Engineer: The target is a thioredoxin domain-containing protein from Bacteroidota.

Target sequence: MKLNKLFILGFFLFTTGNVFAQQKFEVYHPDADARQQVDEAVVRAAAEHKNVFLFIGGNWCGWCRKFYKFSKEDFQIDSLMKADYIVEHINFSKENRNLPLMQELDFPQRFGFPVFVILDEKGKRIHTQNSGYLEEGEGYSKKKVMEFLQQWSPAALEPAQYEQ

Starting binder: QSLLDYFSPSEIEMLRSIARRMQEIEEEDEENGGGETAEQIYIRLKESLDDEEMEVFNELHHQMRRHNQNEDEFDFDLFFEVLEEVLQQ

The two are predicted to dock like this:
């Protein structure tokens, strides 16, 4: 009798091979220095005239994986995020909860995961986004996500657009 | 029918462990004179969880928000009531 782990796809199974080939979600690094991640992102944001997008969550987080895949697979969202944001994945897990940074950001984990924090190019926090408000069905709404990204872009915050 | 219908038996057992931890935190707060808000207790509870517990906890948070979408703020007291319901099972 072969491995029960291989029920996932119902495929006949060179099944042990399929299990080993499944890609693991590992975009968060518990051993990374989150302060350094943020500081370097702010430097890049200033150089590129972008904002910083802190994608707070963990490899344990199913909804974080859903948003990550959604943002990479939708051409318009992927393009918008690359154009306007320096994205950093900030780890929150048992190994490292990054509590000093969480406190500095006013405990964004209280909104559940993922939670998105927007910093301007000077490192000032300008928004915290509860990702639950961006949902549709069992995933994310393209309309709501596009609106969120556009509303917090550098262009949207340019004072010249609001003169008079 | 409750939000707990979205969880497997093993996830329910994990929620039960989390609920007992919540009660311990609430008892500690009371022994120290009280004063922590529901939100502060929620944060302390979340900080005590391992990754597997956190995933189930985060899913409960998600399901609650989905079912209470008429509210702009997360209802931490209701969240604790749902966790207490787990202990009745």
């Amino acid at each position: 009798m072969k491995l029960n782990k291989l029920f996932i796809l119902g495929f006949f199974l060179f099944t042990t091979g399929n299990v080993f080939a499944q890609q693991k979600f590992e975009v968060y690094h518990p051993d990374a220095d989150a302060r350094q991640q943020v500081d370097e992102a702010v430097v890049r944001a200033a150089a590129e005239h972008k904002n910083v997008f802190l994608f707070i969550g963990g490899n344990w987080c199913g909804w974080c994986r859903k948003f990550y895949k959604f943002s990479k697979e939708d051409f318009q969202i992927d393009s918008l995020m690359k154009a306007d944001y320096i994205v950093e994945h900030i780890n929150f897990s048992k190994e490292n909860r990054n509590l000093p940074l969480m406190q500095e950001l006013d405990f964004p984990q209280r909104f559940g995961f993922p939670v998105f924090v927007i910093l301007d190019e000077k490192g000032k926090r300008i928004h915290t986004q509860n990702s639950g408000y961006l949902e549709e069905g069992e995933g994310y709404s393209k309309k709501k996500v596009m609106e969120f990204l556009q509303q917090w872009s550098p262009a949207a915050l340019e004072p010249a657009q609001y003169e008079q | 029918q409750s939000l707990l219908d979205y969880f497997s038996p093993s996830e329910i057992e994990m929620l039960r462990s989390i609920a007992r931890r919540m009660q311990e935190i609430e008892e500690e707060d009371e022994e120290n004179g009280g004063g922590e808000t529901a939100e502060q207790i929620y944060i302390r509870l979340k900080e005590s969880l391992d990754d597997e517990e956190m995933e189930v906890f985060n899913e409960l948070h998600h399901q609650m928000r989905r079912h209470n979408q008429n509210e702009d703020e997360f209802d931490f007291d209701l969240f604790f009531e749902v966790l207490e319901e787990v202990l009745q099972q």

Analyst: Every structure and binding outcome here is a computed prediction, and none is measured.

Engineer: Is mutating the binder's asparagine 58 to serine and arginine 66 to asparagine deleterious to binding?

Analyst: Yes, it is predicted to be deleterious, so the starting design remains the incumbent. Asn58 lies against the target's Trp60 and Phe113 and hydrogen-bonds to the Phe113 backbone. Binder Arg66 forms salt bridges with target Glu135 and Glu138 and bonds to the Gly137 backbone. Shorter, neutral replacements may miss these partners, but the candidate cannot be placed reliably.

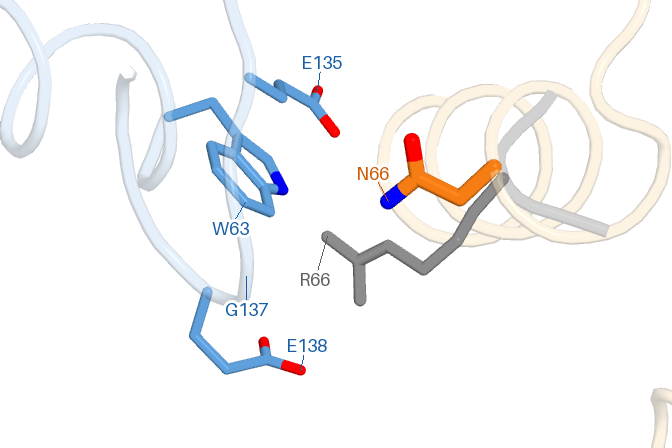
Arginine 66 to asparagine, overlaid on the incumbent's pose, with the old side chain gray, the new one orange, and target Trp63, Glu135, Gly137 and Glu138 blue. Here and below, any dashes link polar atoms that lie close in one sampled model; the text goes by what most predictions agree on, which may be fewer bonds.

Engineer: Suppose aspartate 51 to glutamine and methionine 54 to leucine are introduced. What happens?

Analyst: Predicted binding weakens, and neither is kept. Binder Asp51 rests on target Trp60 and hydrogen-bonds to the Lys94 backbone, while binder Met54 meets the target's Trp60 and Phe92 rings. The candidate's position is uncertain, so the contacts cannot show which mutation is responsible.

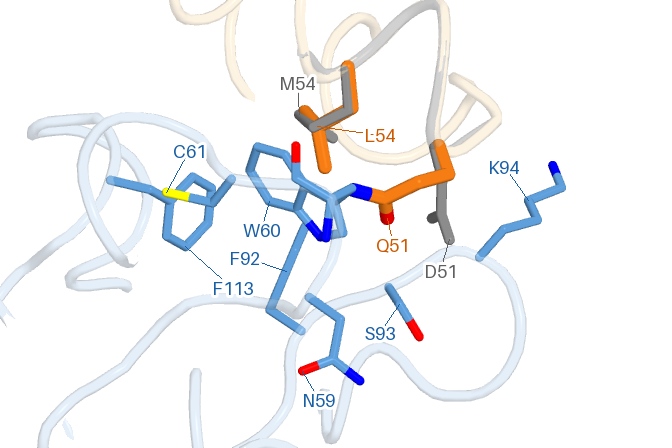
Aspartate 51 to glutamine and methionine 54 to leucine, overlaid on the incumbent's pose near target Trp60, Phe92 and Lys94.

Engineer: With leucine 3 to valine and serine 48 to valine, does the binder hold on more firmly?

Analyst: Yes, far more firmly in the prediction, and this becomes the incumbent. Binder position 3 has no consistent target contact either way, and position 48 goes from none to grazing target Arg97. Nearby, binder Ile43 gains contact with target Phe107, and the binder's Lys46 backbone bonds to Arg97. The second helix may sit better, though neither valine can be credited alone.

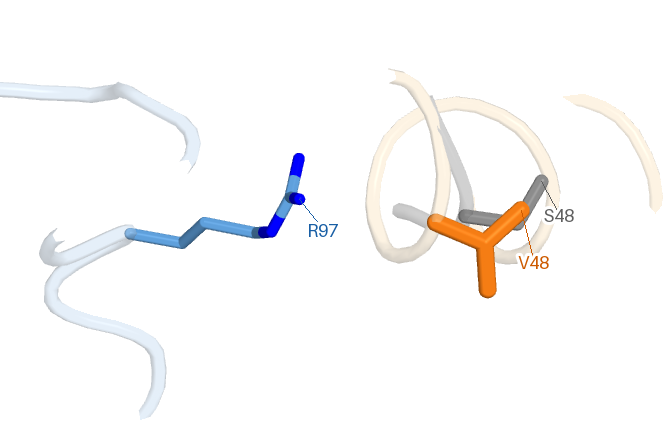
Serine 48 to valine beside target Arg97.

Engineer: Rank arginine 66 to lysine against the incumbent. Which binds more strongly?

Analyst: The candidate is predicted to be stronger and takes over. In the outgoing incumbent, Arg66 makes only a salt bridge with target Glu138. Lysine keeps it and recovers the hydrogen bond to the target's Gly137 backbone. Its compact charged tip may fit this acidic loop better, even though binder Glu59 now sits near the like charge of Glu138.

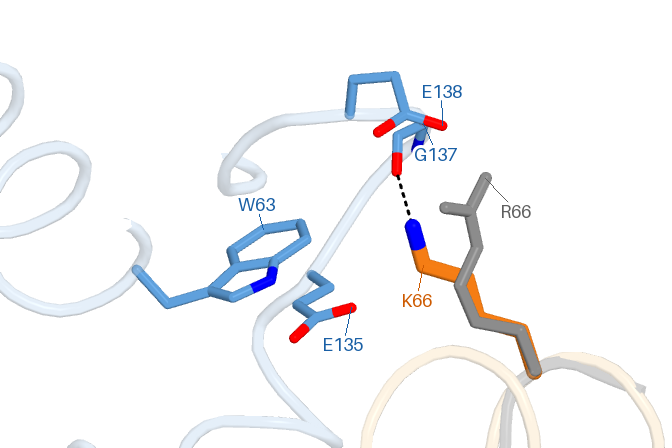
Arginine 66 to lysine among target Trp63, Glu135, Gly137 and Glu138.

Engineer: Are tyrosine 42 to phenylalanine and asparagine 58 to valine harmful together?

Analyst: Yes, the predicted loss is large, and both are dropped. Binder Tyr42 leans on target Arg110, and phenylalanine keeps its ring but lacks the hydroxyl. Valine's side chain cannot make Asn58's hydrogen bond to the target's Phe113 backbone. That is a plausible cost, but no dependable pose emerges and the effects cannot be separated.

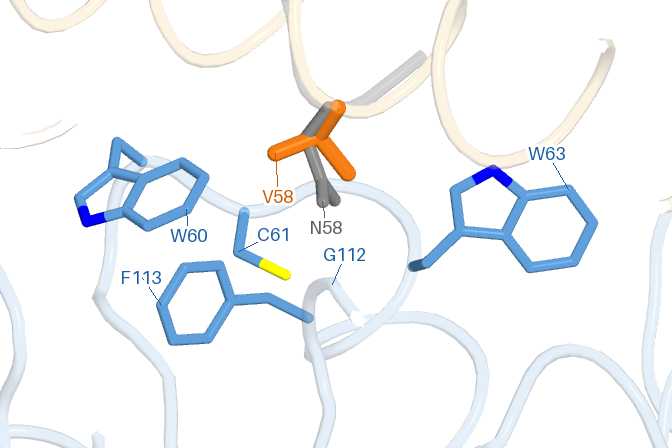
Asparagine 58 to valine near target Trp60, Trp63 and Phe113.

Engineer: Suppose the binder takes glutamate 55 to isoleucine and arginine 65 to lysine. What follows?

Analyst: Binding is expected to weaken sharply, so the incumbent stays. Binder Glu55 only brushes target Trp60 and Gly62, whereas binder Arg65 lies over target Gly132 and pairs with Glu135. Lysine retains the charge but lacks arginine's broad, flat end, which may matter here. Without a trustworthy pose, that remains an inference.

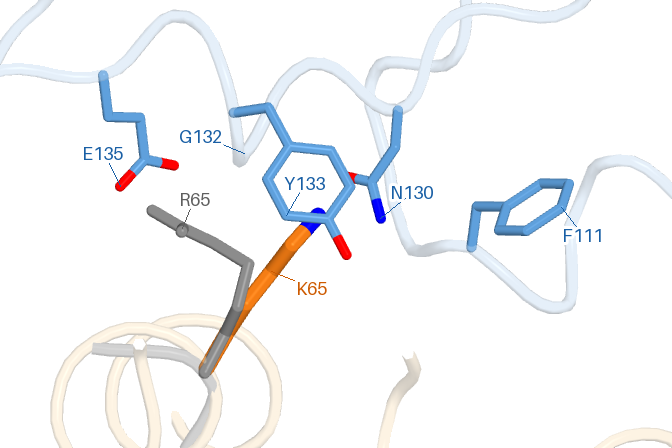
Arginine 65 to lysine, overlaid on the incumbent's pose near target Gly132, Tyr133 and Glu135.

Engineer: Do glutamate 47 to glutamine and arginine 65 to threonine give a firmer hold?

Analyst: No, the modelled hold is looser, and neither goes forward. Like the glutamate, Gln47 touches target Leu99 and bonds to Arg97 through its backbone. Binder Thr65 meets target Tyr133 but gives up the Gly132 contact and Glu135 salt bridge, making the short, neutral threonine the likelier cause.

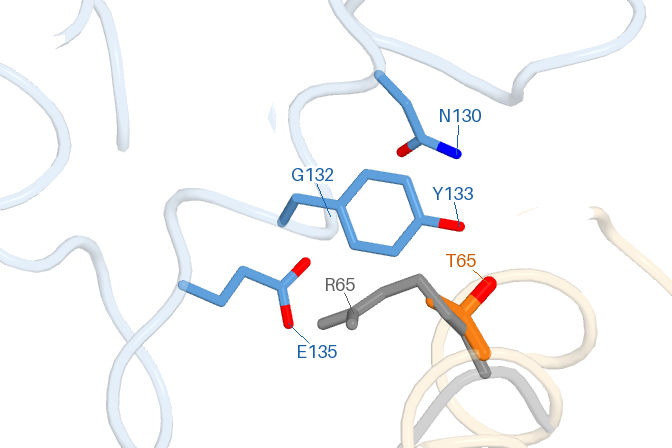
Arginine 65 to threonine near target Asn130, Gly132, Tyr133 and Glu135.

Engineer: Which binds more strongly, the incumbent or a candidate with lysine 46 to glutamine and methionine 54 to leucine?

Analyst: The candidate, by prediction, and it becomes the incumbent. Gln46 preserves the hydrogen bonds to target Arg97 and Gln109 and the contact with Phe92, while shifting its packing from Phe113 to Gln109. Binder Leu54 still meets target Trp60 and Phe92, and binder Phe76 now reaches target Arg110. Removing a positive charge near those arginines may help, though neither mutation is isolated. The earlier loss with Leu54 evidently does not rule out leucine.

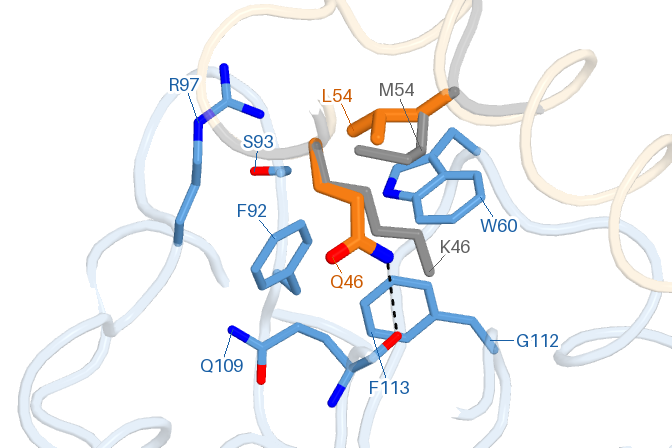
Lysine 46 to glutamine and methionine 54 to leucine among target Trp60, Phe92, Arg97 and Gln109.

Engineer: Is leucine 49 to phenylalanine with glutamate 59 to arginine deleterious?

Analyst: No, it is predicted to be neutral, and the incumbent stands. Binder position 49 bonds to target Arg97 through its backbone, which phenylalanine also supplies. Position 59 loses its hydrogen bond to target Trp63, and binder Phe76 leaves target Arg110. New contacts from binder Leu54 and Glu55 to target Ser93 and Gly62, respectively, may compensate.

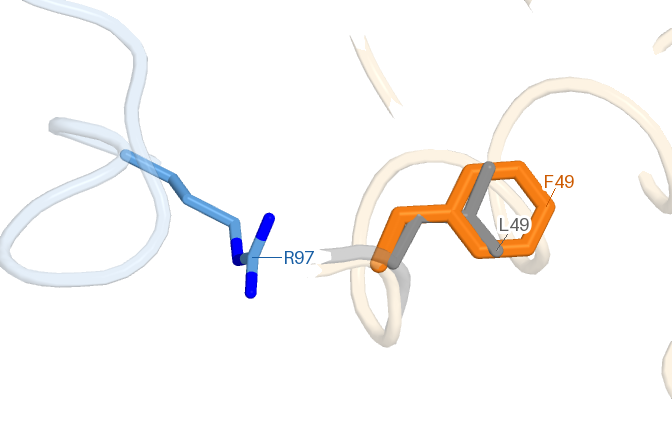
Leucine 49 to phenylalanine beside target Arg97.

Engineer: Suppose aspartate 50 to alanine and aspartate 51 to glutamate go in. What happens?

Analyst: Computed binding weakens, so both are discarded. Binder position 50 skims target Lys94 either way. Binder Glu51 keeps touching target Trp60 but loses the Lys94 backbone bond and approaches the negatively charged Glu95. Binder Gln46 also gains target Phe113 while losing its bond to Arg97. The longer acid probably fits this loop less well.

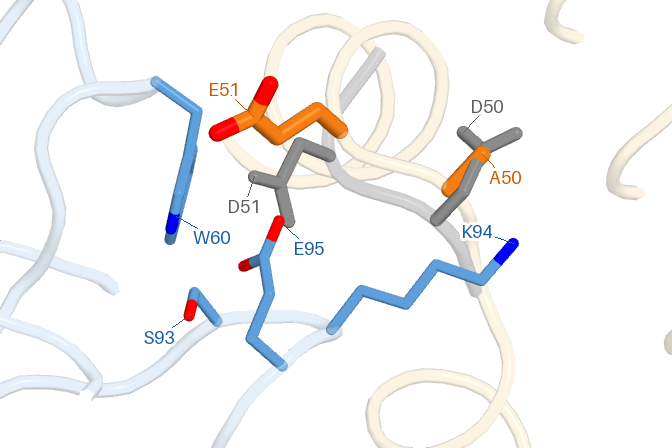
Aspartate 50 to alanine and aspartate 51 to glutamate near target Trp60, Lys94 and Glu95.

Engineer: With histidine 62 to serine and arginine 65 to lysine, is the grip firmer?

Analyst: No, it is predicted to be far weaker, and the incumbent remains. His62 sits against target Trp63 and hydrogen-bonds to Glu135 and the Phe113 backbone, whereas serine scarcely reaches Trp63 and Glu135. Binder Lys65 leaves target Gly132 and only grazes Asn130, and binder Phe76 loses target Arg110. Both mutations shed contacts, so both may contribute.

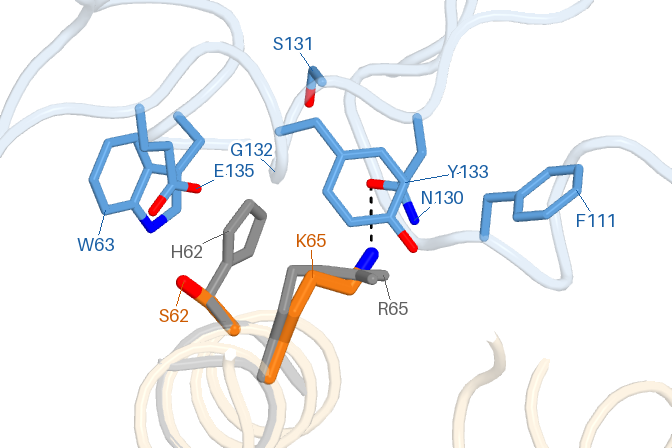
Histidine 62 to serine and arginine 65 to lysine near target Trp63, Asn130, Gly132 and Glu135.

Engineer: Rank glutamate 39 to glutamine against the incumbent. Which is stronger?

Analyst: Neither; the predictions look equivalent, and Glu39 stays. Glutamine loses the salt bridge with target Arg110 but still lies against it. The charge pair seems to add little, perhaps because water competes for both partners.

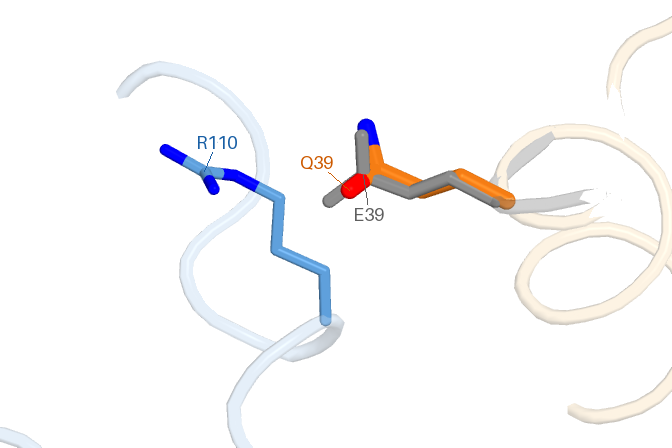
Glutamate 39 to glutamine beside target Arg110.

Engineer: Do glutamate 39 to valine and aspartate 72 to glycine harm binding?

Analyst: No, the computed effect is neutral, and neither is adopted. Val39 also touches target Arg110 without a salt bridge. Binder Gly72 retains the bond from its backbone to target Tyr133, which needs no side chain. Binder Arg65 gains a hydrogen bond to the target's Gly132 backbone and a salt bridge with Glu135, possibly offsetting small losses.

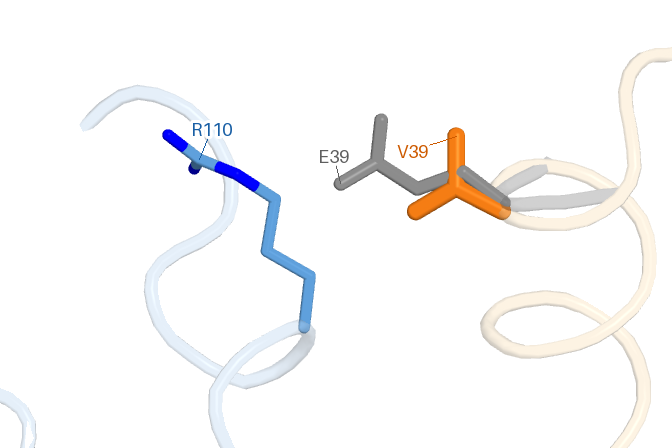
Glutamate 39 to valine beside target Arg110.

Engineer: Suppose the mutations are leucine 54 to phenylalanine and glutamate 55 to aspartate. How does binding respond?

Analyst: It is expected to weaken, so the incumbent holds. Phe54 adds target Phe113 to its Trp60 and Phe92 contacts, and binder Asp55 settles against Trp60 and bonds to the target's Gly62 backbone. However, binder Ile43 loses target Phe107, and binder Glu47 shifts its packing from target Leu99 to Arg97. The bulkier ring may displace the second helix, though aspartate, which suits helices poorly, could also contribute.

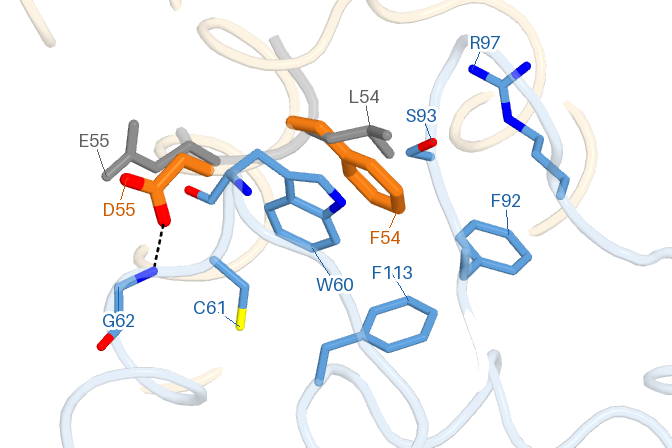
Leucine 54 to phenylalanine and glutamate 55 to aspartate among target Trp60, Gly62, Phe92 and Phe113.

Engineer: Given glutamate 39 to valine and isoleucine 43 to leucine, does the binder hold more firmly?

Analyst: No, about as firmly in the prediction, and the incumbent is retained. Val39 again keeps contact with target Arg110 and loses the salt bridge. Binder Leu43 covers target Phe107 and Arg110 as isoleucine does and adds Gln109, while binder Arg65 pairs with target Glu135. Either hydrophobic side chain seems acceptable at 43.

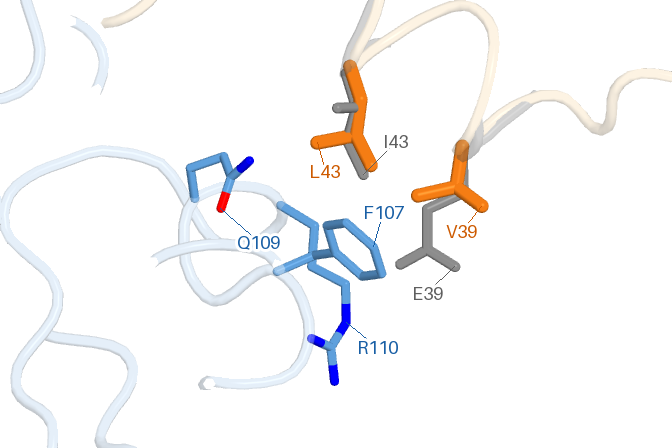
Glutamate 39 to valine and isoleucine 43 to leucine near target Phe107, Gln109 and Arg110.

Engineer: Which design is best overall?

Analyst: The incumbent, which is predicted to bind far better than the start. It carries leucine 3 to valine, lysine 46 to glutamine, serine 48 to valine, methionine 54 to leucine and arginine 66 to lysine.

Final binder: QSVLDYFSPSEIEMLRSIARRMQEIEEEDEENGGGETAEQIYIRLQEVLDDEELEVFNELHHQMRKHNQNEDEFDFDLFFEVLEEVLQQ

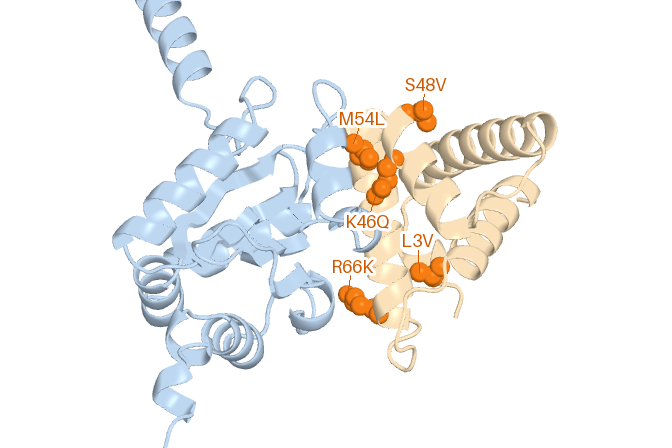
The final complex, with the target pale blue, the binder pale orange and side chains that differ from the start as orange spheres.

Engineer: What does this target want from a binder?

Analyst: The predictions favor a third helix that covers the target's Trp60, Trp63, Phe92 and Phe113 while hydrogen-bonding to nearby backbone. On the binder, that means a short acid at 51, a medium-sized hydrophobic residue at 54, and Asn58, His61 and His62, which both pack and bond, although His61 is never varied. Arginine is favored at 65, over target Gly132. Lysine is favored at 66, though it shows no persistent contact in the final complex.

On the second helix, the predictions favor neutral Gln46 and Val48, with Tyr42 and an aliphatic residue at 43 against target Arg110. Charge at binder position 39 appears optional, and positions 49 and 72, which bond through their backbones, tolerate the replacements tried.

They argue against serine or valine at 58, serine at 62, lysine or threonine at 65, longer side chains at 51 and phenylalanine at 54. Each of those warnings comes from paired mutations, so the blame on any single position is an inference.